Here is our target, a phosphoribosyltransferase from Cyanophyceae: MDLSKLYDRTQTGQLLADQLAAQSFAMPGWVIALPRGGVPVGAEIARRLGWPLDIWLVRKLGVPNQPELAMGAIAAPNIQILSQDLIQRLKISSAQIQATVQAEQQELQRRDQCYRGGRSRPNIQGRPVIVVDDGVATGATFQAAIAAIKTFQPLSITAVAPVVAPSSWQTISAKVDASFCIIAPPSLGSISQWYEHFEAVDDATVSQYLEHYRDAE

And here is the starting design, a 69-residue minibinder: MRARLFFALQKKDGRLVIRVYYPDGEVEDFPIKPNSPEELRELIRALSRAYASDDPAEFVRELAERFRR

In silico complex, binder last:
């Protein structure tokens, strides 16, 4: 493995699974992946630990006309986080924010139906939870997921991602019980730059992983 | 809210280091020189044990020495 690039999501999931298997958890818990890219990483962890895999619905709130740049995030059922400093600096209007939030809430709802088919979110109360994504740049969706998951009072939250921006990961690490990453480049850019192979993960792939791993407990 | 340190592998000045990120924003670097992808994988796996140590930074220092030769 070359530290200039990770190979693919599966390999990074295997590396992180080795690290997590060395930890002591009070009881079996849940691996919660952030769709879509977090799912192949989370699947390797779930397989190794013998834990069930599920997802947590999150959506980035993109800056109007710059969708790769996040002004915030939403997470099911009712978490909304906004970057007030970025919004003020870019002079994003209240109307633009409301329109973006509304559109992303509708998409979050559609994904809920697609991936869950009417099934409930995982029952995480009192259980260890491992939250996983394939990378963390701003950390907006990751933080939204953590905030939402905390409201269900899990026993513990462990944050996991193969490649992370250092400042974002310090913020996330302060909000959870443990955190694991492989690399933390000072100038991250895009997550895809740090993978040799970074194939798109589509909805069918997410659904296949969930069917395979949902009942592992 | 509990403060946590975390670890990452980095390139610094053409060399590999284990970087320790302290909760206050300080960092500490421990040079490593793994001779193969397998050694690097073993180091990554072993690094996870630092979280169980009474002194994680000392654990990392000792681990890095094993991989410097």

Let's look at the site. The binder's first strand pairs with the target's backbone at Ile182, placing binder Phe6 against target Trp169, Gln170 and Cys181. The binder's first helix lies across target Leu15, Asp18, Gln19 and Phe180. All structures and binding effects here are computed, not measured.

Each trial is compared with the parent sequence, the best design so far. Substitutions are always in the binder.

Our first trial takes lysine 11 to glutamate and leucine 16 to methionine, and predicted binding is reduced. Methionine keeps leucine's contact with target Leu3, but glutamate gives up lysine's faint contact with target Ser4. The binder's N-terminus also loses its hold around target Ala174 and Asp177.

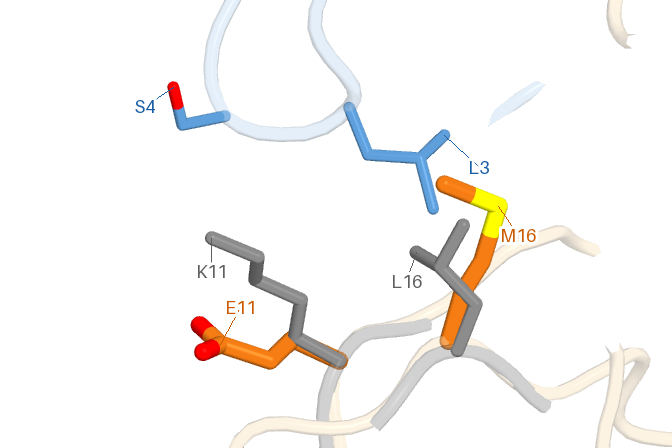
Leucine 16 to methionine and lysine 11 to glutamate near target Leu3 and Ser4, with old side chains gray, new ones orange and target residues blue. In every panel, a dashed line is a polar contact in that particular model; some don't hold up in repeat predictions, and the text doesn't count them.

Next come arginine 4 to valine and phenylalanine 6 to leucine, which are predicted to weaken binding greatly. The arginine bonded to target Asp177's backbone, and the ring rested against target Trp169. Both replacements are smaller, but without a reliable model of the complex we cannot see what gives way.

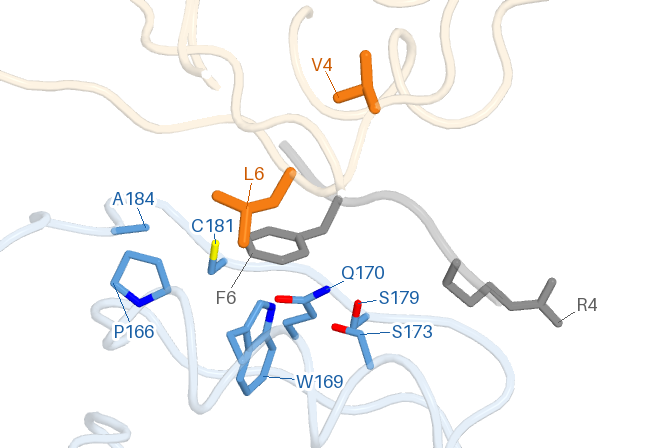
Phenylalanine 6 to leucine and arginine 4 to valine, with target Trp169, Gln170 and Ser173.

Now take phenylalanine 6 to tyrosine, leucine 16 to valine, and both arginine 41 and serine 48 to asparagine. This variant is predicted to bind much more weakly. Its placement is uncertain, though asparagine cannot reproduce arginine's salt bridge to target Asp18.

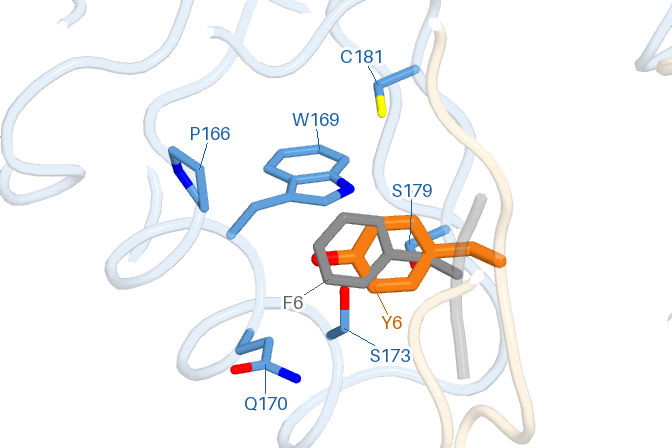
Phenylalanine 6 to tyrosine, with target Trp169, Gln170 and Cys181.

With methionine 1 to arginine and lysine 11 to tyrosine, predicted binding is essentially unchanged. Position 1 trades packing against target Ala174 and Lys175 for a hydrogen bond to target Val176's backbone, perhaps an even exchange. The tyrosine only grazes the target's N-terminus.

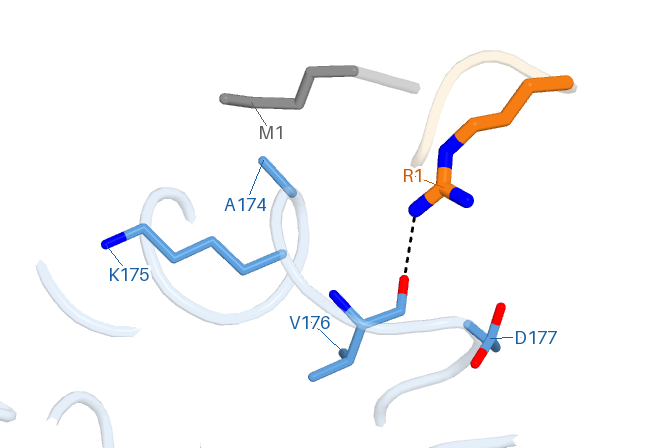
Methionine 1 to arginine near target Ala174, Lys175 and Val176, with the old binder overlaid on the new pose.

Serine 48 to glycine, together with alanine 52 to asparagine, is predicted to strengthen binding greatly. Glycine gives up serine's packing against target Gln19 and Phe180 but keeps the backbone hydrogen bond to target Gln23. Asparagine bonds to target Ala22's backbone, where alanine had no lasting contact. Perhaps glycine makes room while asparagine anchors the helix, though we cannot separate them. This becomes the parent sequence.

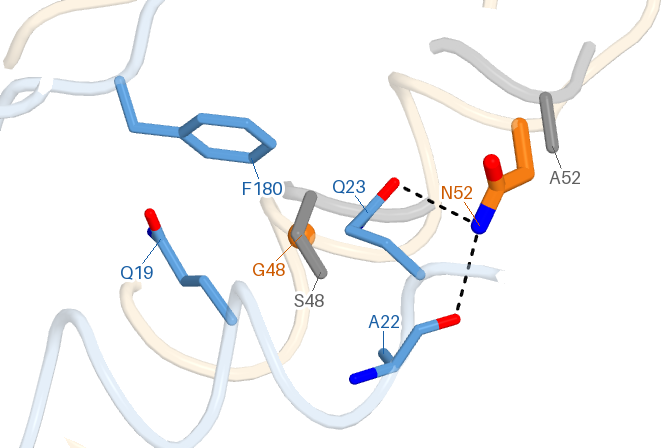
Serine 48 to glycine and alanine 52 to asparagine, with target Gln19, Ala22, Gln23 and Phe180.

Phenylalanine 6 to threonine with proline 37 to methionine is predicted to impair binding severely. Threonine only brushes the surface around target Trp169, probably too short to replace the ring. Methionine makes fainter contact with target Met1 than proline did, and the bonds to target Asp18, Ala22 and Ala184 are lost.

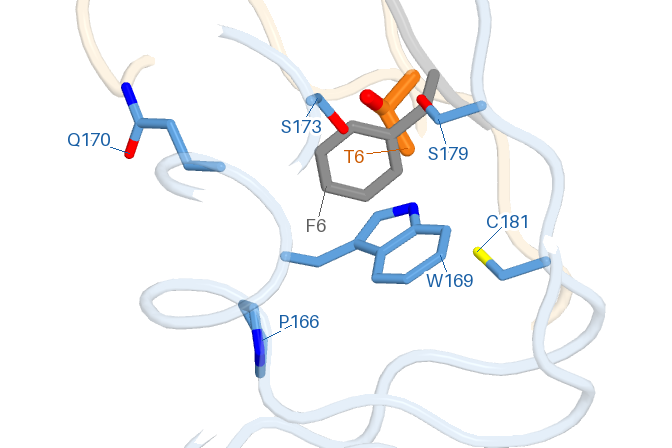
Phenylalanine 6 to threonine, with target Trp169, Ser173 and Cys181.

The next trial combines arginine 4 to methionine, phenylalanine 6 to leucine, proline 34 to alanine and isoleucine 44 to methionine. Together they are predicted to be harmless. Leucine shifts from target Trp169 and Cys181 toward Ser173, while Met44 packs against target Leu15 and Gln19 and binder Arg41 gains a salt bridge to target Asp18. Gains along the helix may offset losses along the strand.

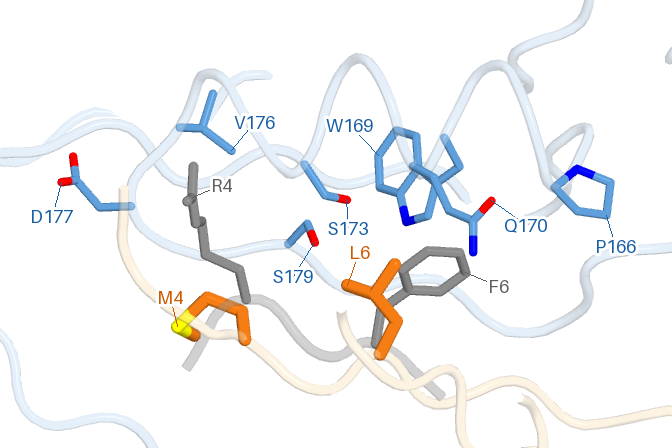
Phenylalanine 6 to leucine and arginine 4 to methionine, with target Gln170, Ser173 and Asp177.

Then we have arginine 4 to lysine, glutamine 10 to valine, leucine 40 to phenylalanine and arginine 49 to valine, and predicted binding is improved. Val10 keeps the contact with target Pro186 but loses a hydrogen bond to target Ala184. Phe40 still meets target Leu3, Lys4 leaves target Ala174, and Val49 grazes target Ala22. Valine suits a strand, but these contacts do not really explain the gain. All four pass into the parent sequence.

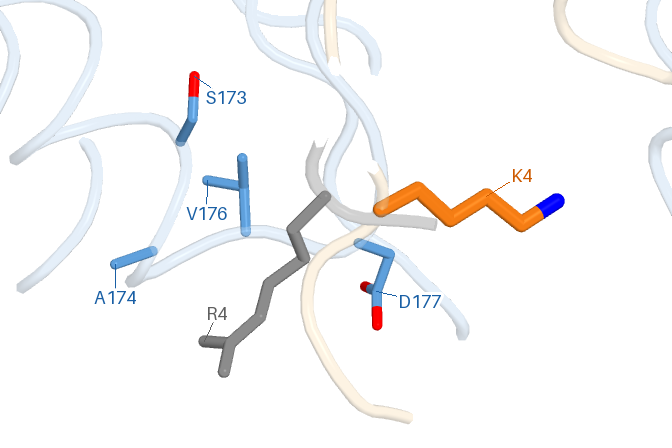
Arginine 4 to lysine, with target Ser173, Ala174 and Asp177.

Alanine 3 to arginine and phenylalanine 59 to tyrosine leave predicted binding about where it was. Neither position steadily touches the target, before or after.

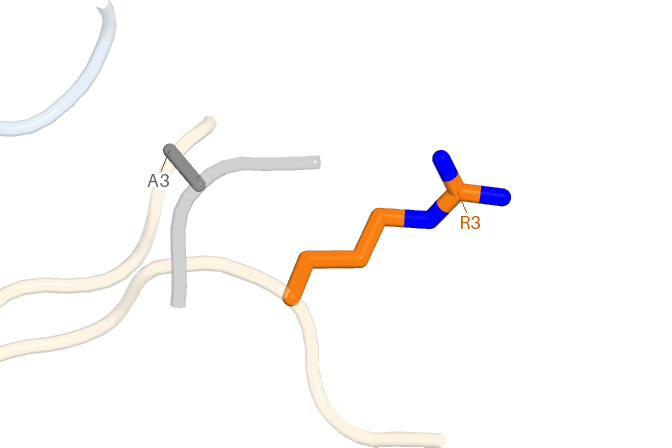
Alanine 3 to arginine, with the old binder overlaid on the new pose and no target residue close enough to draw.

Consider alanine 8 to tyrosine, tyrosine 22 to threonine, serine 36 to tryptophan and asparagine 52 to methionine. The set is predicted to be very harmful, and yields no dependable structure. Tyrosine may not fit where alanine sat against target Ile183 and Ala184, and methionine's side chain cannot replace asparagine's hydrogen bond, made in this parent sequence to target Ser24.

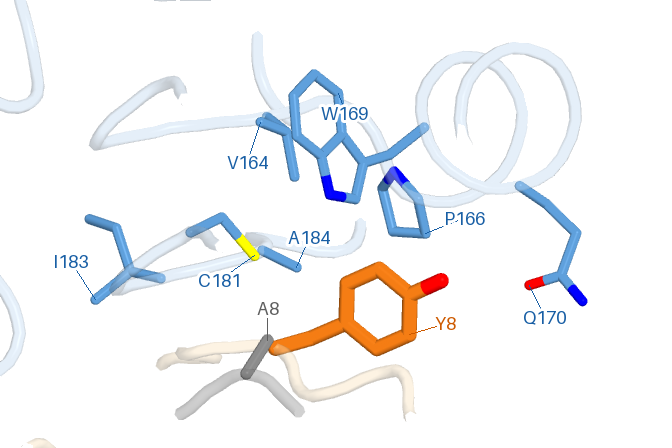
Alanine 8 to tyrosine, overlaid on the earlier pose beside target Ile183 and Ala184.

Pairing phenylalanine 6 to leucine with leucine 9 to methionine is predicted to weaken binding sharply. Leu6 keeps target Trp169 but loses Gln170, Ser173 and Cys181. Position 9 loses its backbone hydrogen bonds to target Ile182 and Ala184. Since Leu6 was tolerated in another combination, the broken strand pairing may matter more.

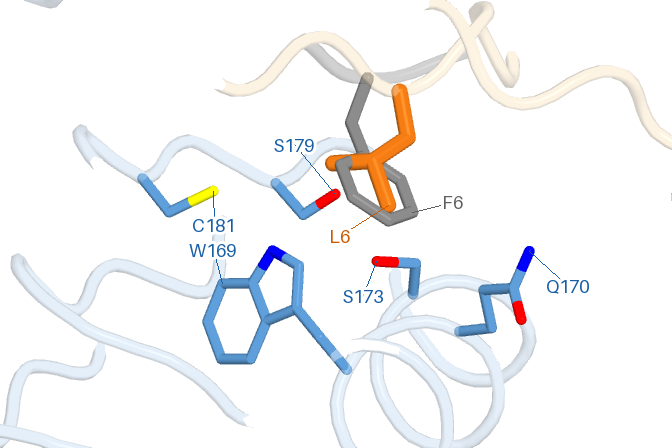
Phenylalanine 6 to leucine, with target Trp169, Gln170, Ser173 and Cys181.

With phenylalanine 7 and leucine 9 both to tyrosine, arginine 41 to glutamate and asparagine 52 to glutamine, predicted binding is greatly reduced. The model cannot place this binder reliably. Tyrosine might disturb the strand pairing, and glutamate, replacing an arginine that lay against target Leu15, could repel nearby target Asp18.

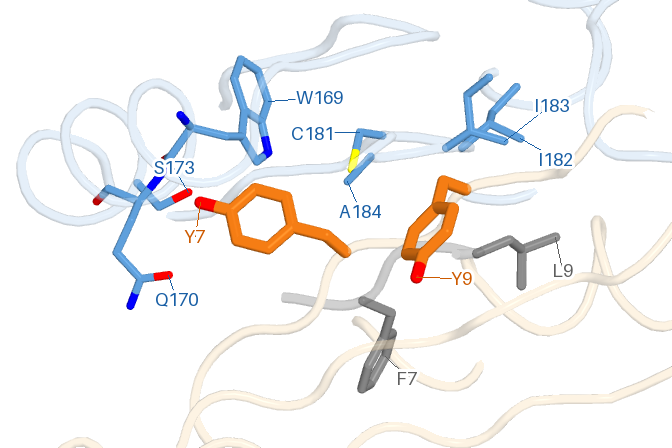
Phenylalanine 7 and leucine 9 to tyrosine, overlaid on the earlier pose beside target Cys181, Ile182 and Ala184.

Serine 36 to tyrosine and proline 37 to isoleucine give a design predicted to bind far more weakly. Both original residues sat by target Met1, where the binder's first helix begins. No trustworthy complex emerges, so the cause stays open.

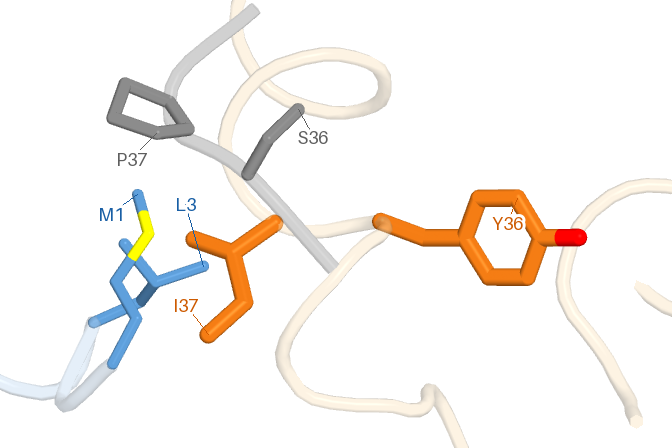
Proline 37 to isoleucine and serine 36 to tyrosine, overlaid on the earlier pose near target Met1 and Leu3.

Isoleucine 32 to valine, arginine 45 to alanine, tyrosine 51 to glutamine and alanine 57 to valine are together predicted to be harmless. Alanine removes a salt bridge to target Asp18, so that bridge appears dispensable here. Glutamine loses target Ala178 but still reaches Phe180, and neither valine engages the target.

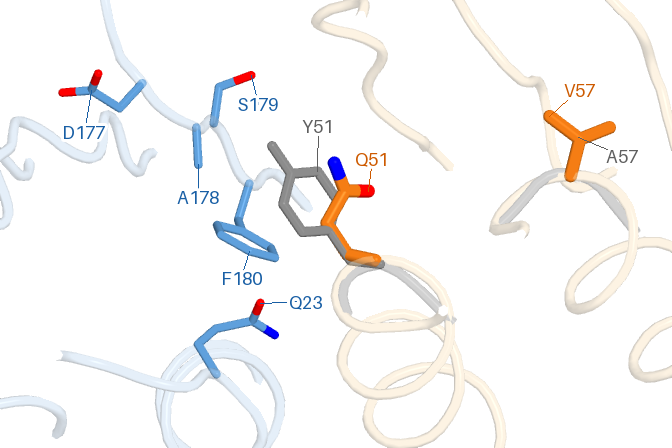
Tyrosine 51 to glutamine and alanine 57 to valine, with target Ala178 and Phe180.

Predicted binding is little changed by leucine 16 to isoleucine and serine 36 to arginine. Isoleucine keeps the hydrophobic contact with target Leu3, and arginine, like serine, merely skims target Met1.

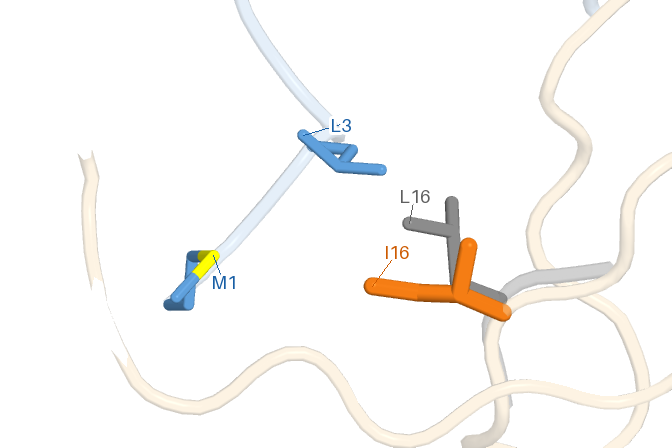
Leucine 16 to isoleucine, with target Met1 and Leu3.

Now phenylalanine 6 to proline, alanine 8 to glutamine, serine 36 to asparagine and arginine 45 to aspartate: these are predicted to impair binding heavily. With no reliable structure, we can only infer why. Proline removes the ring and suits a strand poorly, glutamine may crowd target Ile183, and aspartate could repel target Asp18.

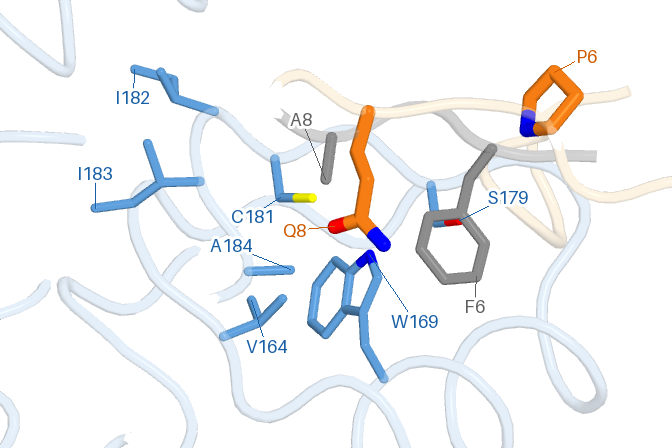
Alanine 8 to glutamine and phenylalanine 6 to proline, overlaid on the earlier pose near target Trp169, Cys181 and Ile183.

Phenylalanine 6 to tryptophan, tyrosine 21 to phenylalanine, proline 37 to tyrosine and leucine 47 to methionine are jointly predicted to strengthen binding. Tryptophan leaves target Ser173 but extends to Val164, Pro166 and Ala184, keeps Trp169 and Cys181, and hydrogen-bonds to Gln170. Phe21 adds target Ala184 to its Pro166 contact, Tyr37 reaches target Gln11 as well as Met1, and Met47 remains marginal. Fuller aromatic packing is a plausible explanation, though no substitution is isolated. We carry all four forward.

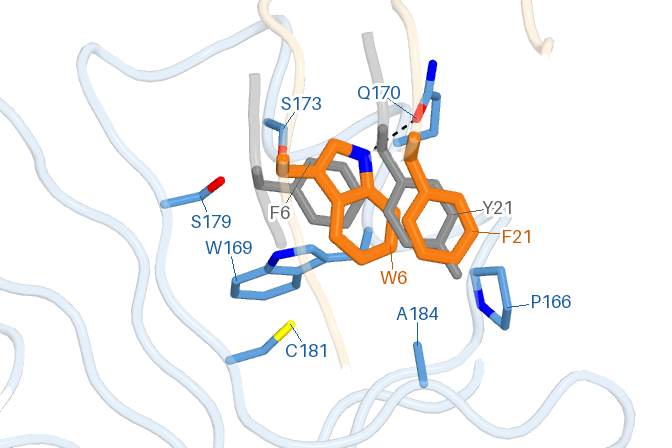
Phenylalanine 6 to tryptophan and tyrosine 21 to phenylalanine, with target Pro166, Trp169, Gln170 and Ala184.

That gives our best design, confidently modelled and predicted to bind far more tightly than the start: MRAKLWFALVKKDGRLVIRVFYPDGEVEDFPIKPNSYEEFRELIRAMGVAYNSDDPAEFVRELAERFRR

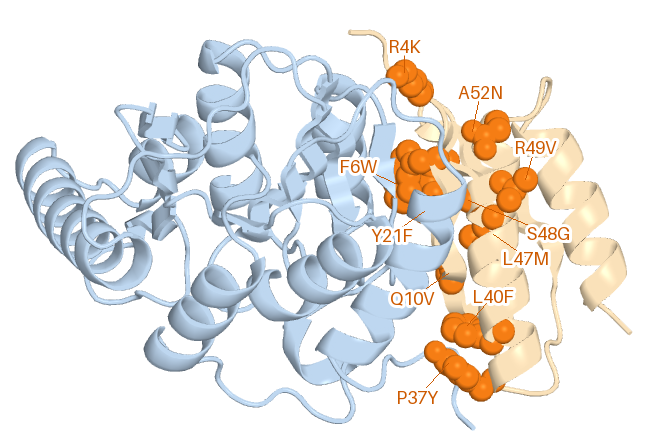
The final complex, with the target pale blue, the binder pale orange and side chains that differ from the start as orange spheres.

So what does this target want? The predictions favor a large aromatic at binder position 6, ideally tryptophan, against target Pro166, Trp169 and Gln170, with Phe21 alongside. They favor a small residue at 8 and leucine at 9, with the backbone paired to target Ile182 and Ala184, and valine at 10 against target Pro186.

Along the binder's helix, they favor aromatics at 37 and 40 by the target's N-terminus, arginine at 41 near target Asp18, and a hydrophobic residue at 44 against target Leu15. Glycine 48 with asparagine 52, near target Ala22 and Gln23, brings the largest predicted gain.

The predictions argue against threonine or proline at binder position 6, bulk at 8, disturbed pairing at 9, acidic residues facing target Asp18, and replacing the asparagine at 52. Each of these warnings comes from combined substitutions, so treat them as leads to test.